Designing an antibody Fv against O74797

A surface of strands and loops that mixes hydrophobic and charged side chains poses an awkward problem: a binder must bury the former without leaving the latter stripped of water and unpaired. That is the task on this target, the protein with UniProt accession O74797.

Target sequence: MGKFALNLNAELTGVKNLAPKDEESFYYAFKVQCSGCREIHDNAIEISRSETHSIPGSKGEANLIWTCKNCRKTCSFVIEGPFSPYNDSQETKKVLVLECRGCELVEFIPQGEWIANGAESNTLFDEIVLEDDWYDYDENASSEVSITNLEWSISKA

Starting Fv: VH: QLQLQESGPGLVKPSETLTLTCTVSGGSISSSSYYWVWIRQPPGKGLEWIGSIYYSGRTYYNPSLKSRVTVSVDTSKNQFSLKLNSVAATDTALYYCARHVGYQYTGYSYFDYWGQGTLVTVSS VL: QSALTQPASVSGSPGQSITISCTGTSSDVGRYNYVSWYQQHPGKAPELMIYDVSNRPSGVSDRFSGSKSGNTASLTISGLQAEDEADYYCSSYAGSYTWVFGGGTKLTVL

Here is the predicted structure of the unmutated complex.
């Protein structure tokens, strides 16, 4: 059993409060490595706080139960709280913590839609995609906004 | 030797509710590795995923149908069901039930067993 | 209607190889290696031919192979036979426990 932190460092220009859209039902995508056979799987797994599954042979629950297709070891994943909105431009901050059994988190894939506000205007941007650099225009601030140079990292918590 | 068999009416009037049942034999519906799925095929057209259910009752739906669809499971009868409200002519299709091997439970993802399908016609 | 694009039809002669394409987006075929292919003969239910892009289930001929590049998956049938004449559908995981299918390809063996 191990706790992993998802960390973000990004350059925010003109925006604040970067977070997943509809966080409780958001599906976080991770590439994983099986702790039993050490296989790194091509397909990301998807974990959401809205999912609840019984852990086999236990009374506990997890957000995801996953079986390694190589060695058939069962893994479980629990998200330990909501994503922390990211505000500290160009600083590495812990934004999510997960408890993993049987597998280790290797890579985060920032799929899905993200949300942020104009830094001074509070203009809502709720269709942000972060798989590449993001640029837009803040009508209320009459300025360009962006989220760039995203660096996601995973560390033992 | 798992088998799936659809049952239900072949004719439904517009604006009414379509109800179909899938009976699973030769295996248990209560499995942590599988999702139980409804898929339809309009005449002369391709396949459309409708929704899935896990044996605990958790459901997942095609966003385009979500407002009209309910999938349910009865583990004591080894059955799962589709309810589609307010049907129209565009809901005329061959309806399949299927088993999906859940990628997050098994490491694989595919629909391995299908029923033979039941034609549902929506007509006045 | 369908989220994945397939040619409406392809044809080939016995003994030849043919390829059927399945084009999606960076949010499905391009993101996940959960692409599967189904063969459907008239009046019959679909049958699994290829899963996870390139894997064959037990009992499926090694004449069937699958591959993927970018947002496009491909099914290749070599040594084409009359019994291969059927409709072929691709499917891809599309995230958040959702799936999409292709519109289907009719294969004619001349």

Nothing here is measured in the lab: the structures are predicted, and every outcome is judged by computation. Binder residues carry HC or LC for the heavy or light chain, and unprefixed residues belong to the target. Numbering is sequential along each chain, not an antibody scheme. Each variant is built on and compared with the reference, the best design so far, which at first is the starting Fv with no reliable placement on the target.

1. HC Y55H + HC Y108K replaces tyrosines in CDR-H2 and CDR-H3, neither with an assignable partner. The predicted grip neither tightens nor loosens. The Fv still has no convincing position, and both mutations are dropped.

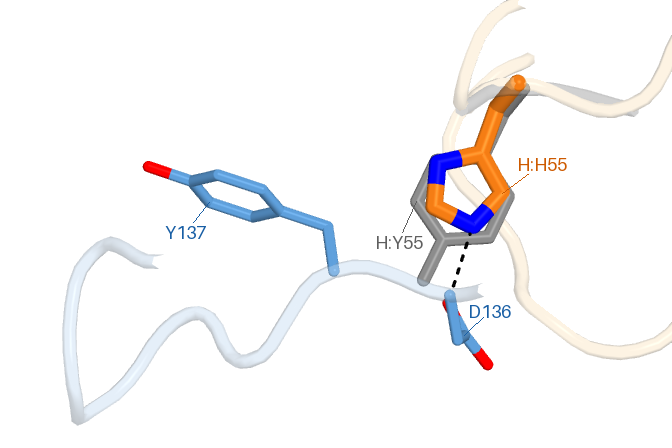
HC Y55H near Asp136 and Tyr137, with the old binder overlaid on the new pose, the old side chain gray, the new orange and target residues blue. Dashes in these pictures mark polar contacts in a single prediction; only those that persist from model to model count as bonds in the text.

2. HC V37G + HC S52T + HC Y108K alters all three heavy-chain CDRs, again without known contacts. Modelled binding appears unaffected. The pose remains too uncertain to interpret, and the reference stays.

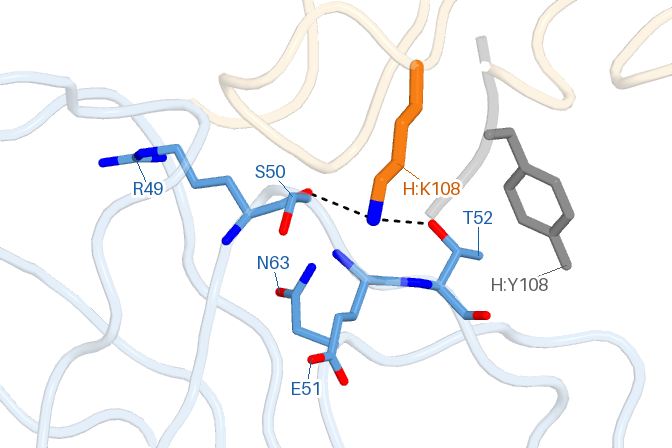
HC Y108K, overlaid in the new pose near Arg49, Ser50 and Glu51.

3. HC S56K + HC Y108K puts lysines at CDR-H2 and CDR-H3 positions with no defined partners. The predicted effect is neutral. The added positive charge does not settle the Fv and is not kept.

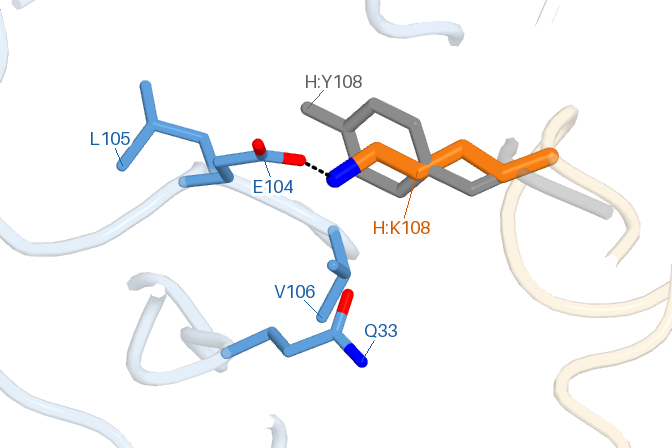
HC Y108K, overlaid in the new pose near Gln33, Glu104 and Leu105.

4. LC S96R replaces a CDR-L3 serine, so far unplaced, with a long cationic side chain. This variant far outperforms the reference in predicted binding and takes its place. A defined pose emerges, with LC Arg96 lying against Tyr27 and making a backbone hydrogen bond to Glu46. Arginine pairs well with aromatic rings, which may help anchor the loop.

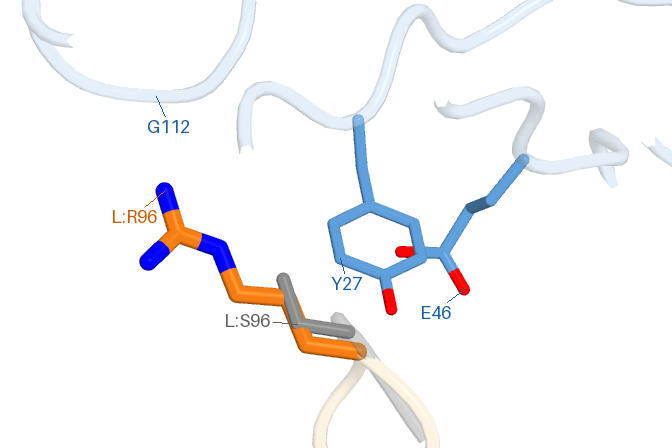
LC S96R with Tyr27, Glu46 and Gly112.

5. HC Y108K + LC R96N + LC Y97F changes that arginine, its neighbor LC Tyr97, which rests on Tyr27 and Glu51, and HC Tyr108, which grazes Lys69 and Arg72. Predicted affinity turns out far lower, so the reference stays. The pose is lost, perhaps through weaker packing at Tyr27 or a lysine facing two basic residues, but the mutations cannot be separated.

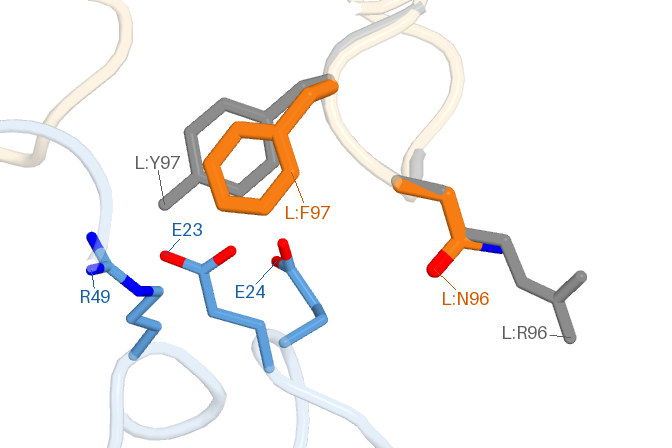
LC R96N + LC Y97F, overlaid in the new pose near Glu23, Glu24 and Arg49.

6. HC S33Y + HC Y108K + LC R96S enlarges a CDR-H1 residue with no lasting contact, repeats the lysine and removes the arginine beside Tyr27. The modelled grip loosens sharply, and the variant is discarded. Placement is again unreliable, as in the earlier variants pairing HC Lys108 with LC Ser96.

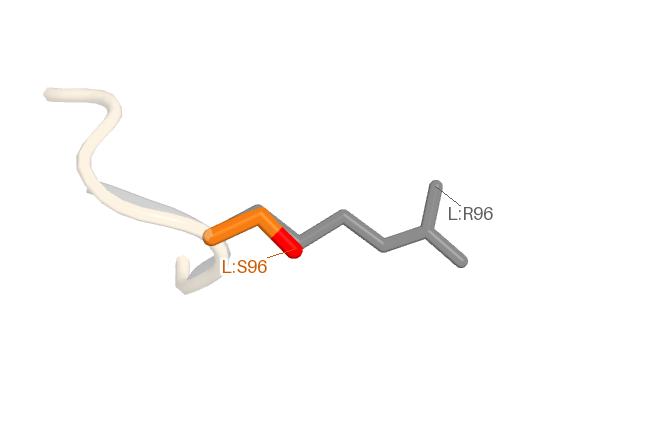
LC R96S, overlaid in the new pose with no target residue close enough to draw.

7. HC Y105W + HC Y108K + LC R96S combines the same pair with a larger ring in CDR-H3, where HC Tyr105 contacts Pro56 and Ile65 and makes a backbone hydrogen bond to Thr67. Predicted binding appears greatly diminished, and the reference holds. No dependable pose forms, so tryptophan evidently cannot rescue this combination.

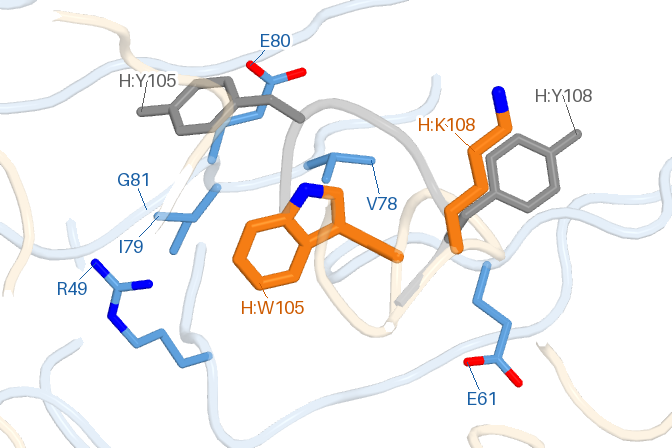
HC Y105W + HC Y108K, overlaid in the new pose near Arg49, Glu61 and Ile79.

8. HC Y108D + LC R96S again removes the arginine at Tyr27, but replaces the tyrosine near Lys69 and Arg72 with an acid. The computed effect is about neutral, leaving the reference in place. HC Asp108 forms a salt bridge with Lys69, and LC Ser96 keeps the arginine's partners. The heavy chain gains contacts with His53, while HC Gln104 loses its main-chain bond to Thr67. Arginine is therefore dispensable here, probably because the salt bridge offers another way to hold the pose.

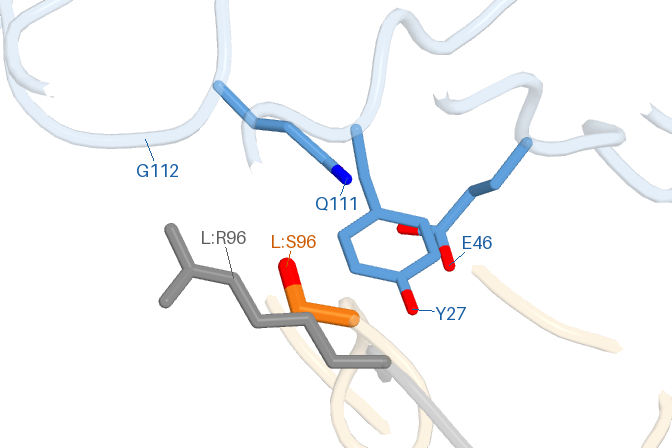
LC R96S with Tyr27, Glu46, Gln111 and Gly112.

9. HC T106E + HC Y108D + LC N55D adds three acids. HC Thr106 has a backbone hydrogen bond to Arg72, HC Tyr108 skims the basic pair, and LC Asn55 in CDR-L2 has no steady partner. The variant roughly matches the reference in predicted binding and is not adopted. LC Asp55 now pairs with Lys69, but HC Asp108 and HC Glu106 only brush the target. The Arg72 bond goes, as does one from LC Asn33 to Asp42, so gains and losses may cancel.

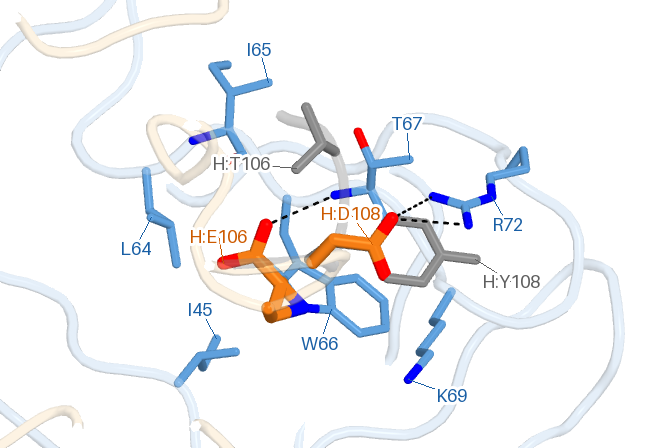
HC T106E + HC Y108D, overlaid in the new pose near Thr67, Lys69 and Arg72.

10. HC H100Y + HC Y103W enlarges two CDR-H3 rings, of which HC His100 has no persistent contact and HC Tyr103 leans on Trp66. Predicted affinity turns out far higher, making this the reference. HC Trp103 spreads across Ile45, Glu46, Leu64 and Trp66, and the indole's broader cover of these largely hydrophobic strand residues is the likely reason. HC Tyr100 still lacks a partner, though it could help shape the loop.

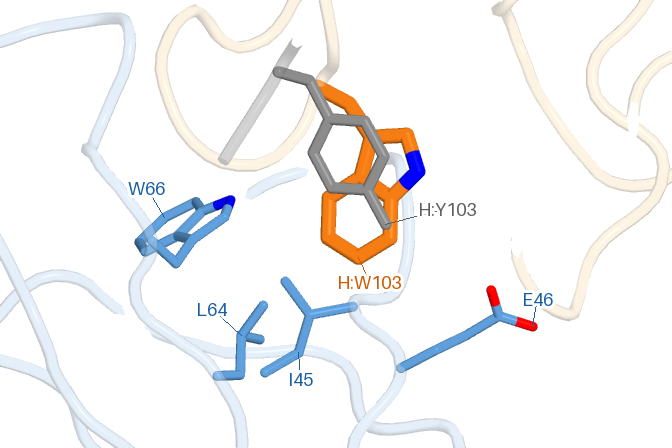
HC Y103W with Ile45, Glu46, Leu64 and Trp66.

11. HC V101L + HC Y105F + HC Y108D + LC S27K alters CDR-H3 and CDR-L1. In the reference, HC Tyr105 contacts Ile65 and has a backbone bond to Arg72, HC Tyr108 lies against Lys69, and the other two have no steady contact. The predicted grip tightens slightly, and all four carry forward. HC Asp108 forms a salt bridge with Lys69, HC Phe105 brushes Thr67 and Arg72, and LC Lys27 just reaches Glu131. HC Gln104 gains packing against Trp66, while LC Tyr97 leaves Glu51. Better charge pairing is plausible, but no mutation is isolated.

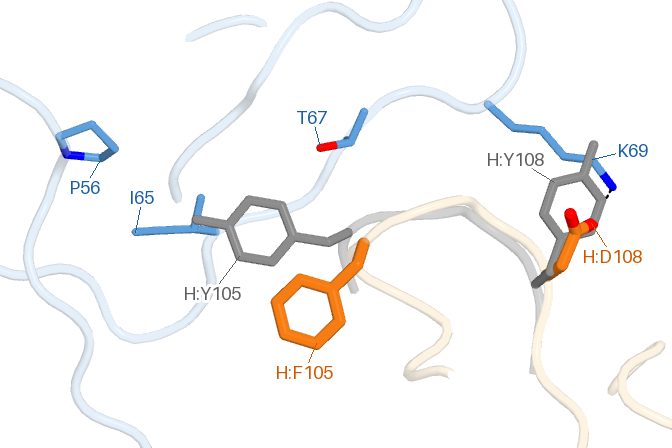
HC Y105F + HC Y108D with Pro56, Ile65, Thr67 and Lys69.

12. HC L101V + LC S54K + LC R56K changes CDR-H3 and CDR-L2 residues that have no stable target contact. Modelled binding appears slightly diminished, so the reference stands. The new residues also lack partners, yet HC Gln104 leaves Trp66 and LC Tyr97 regains Glu51. That reverses the previous shift, hinting at an indirect role for HC Leu101.

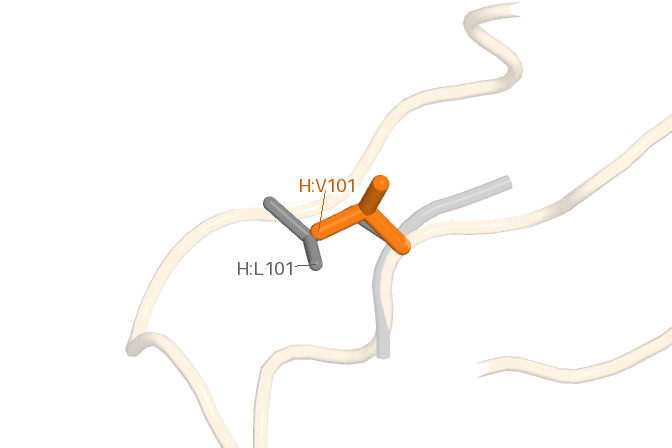
HC L101V, with no target residue close enough to draw.

13. HC L101Y + LC R56K revisits two of those noncontacting positions. The predicted effect is detrimental, and neither mutation is kept. The new side chains do not engage the target, so contacts offer no explanation. Because LC R56K recurs, HC position 101 cannot take the blame alone.

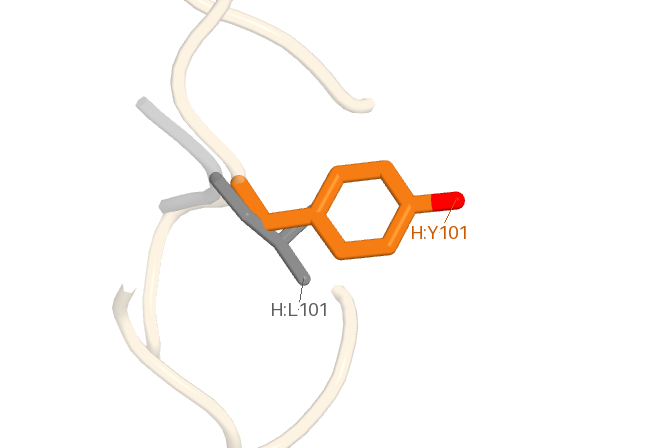
HC L101Y, with no target residue within drawing range.

14. LC Y32S + LC R96F replaces a CDR-L1 tyrosine hydrogen-bonded to Glu46 and Gln111, along with the arginine at Tyr27. The variant underperforms the reference in predicted binding and is dropped. LC Phe96 keeps the backbone bond and contacts Tyr27, Glu46, Gln111 and Gly112, but LC Ser32 merely grazes Asn43. Among other shifts, LC Arg31 switches from Glu131 to Glu46, and HC Tyr60 loses its packing against Glu51. The lost tyrosine bonds may outweigh the added packing, though either mutation could be responsible.

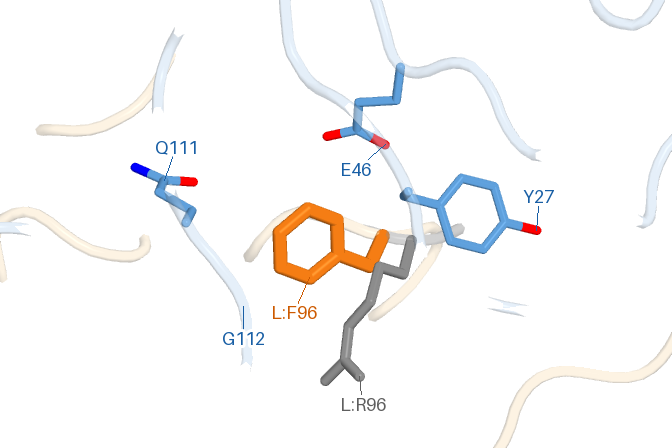
LC R96F with Tyr27, Glu46, Gln111 and Gly112.

The best design is variant 11, predicted to bind far better than the start, with a confidently modelled interface. It carries HC H100Y + HC V101L + HC Y103W + HC Y105F + HC Y108D + LC S27K + LC S96R.

Final Fv: VH: QLQLQESGPGLVKPSETLTLTCTVSGGSISSSSYYWVWIRQPPGKGLEWIGSIYYSGRTYYNPSLKSRVTVSVDTSKNQFSLKLNSVAATDTALYYCARYLGWQFTGDSYFDYWGQGTLVTVSS VL: QSALTQPASVSGSPGQSITISCTGTSKDVGRYNYVSWYQQHPGKAPELMIYDVSNRPSGVSDRFSGSKSGNTASLTISGLQAEDEADYYCSSYAGRYTWVFGGGTKLTVL

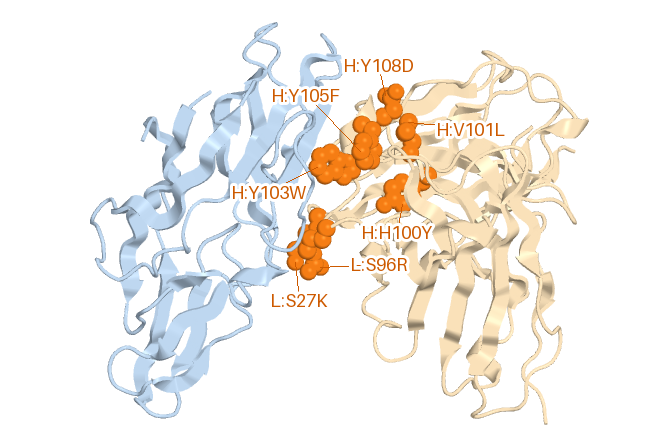
The final complex, with the target pale blue, the binder pale orange and side chains that differ from the start as orange spheres.

The predictions favor a broad aromatic at HC 103 over Ile45, Leu64 and Trp66, with HC Gln104 alongside, bonded main chain to main chain with Thr67. Around that core they favor matched charges: HC Asp108 and LC Asp52 at Lys69, HC Arg58 at Glu51, and LC Arg31 at Glu131. Tyrosines supply hydrogen bonds, from LC 32 and LC 93 to Glu46 and from HC 60 to Glu51. LC Arg96 and LC Tyr97 cover Tyr27, although serine can serve at LC 96 when HC 108 is aspartate. On the weaker evidence of combined mutations, the predictions argue against lysine at HC 108, shortening LC Tyr32, and assuming that noncontacting residues such as HC Leu101 and LC Arg56 are free to change.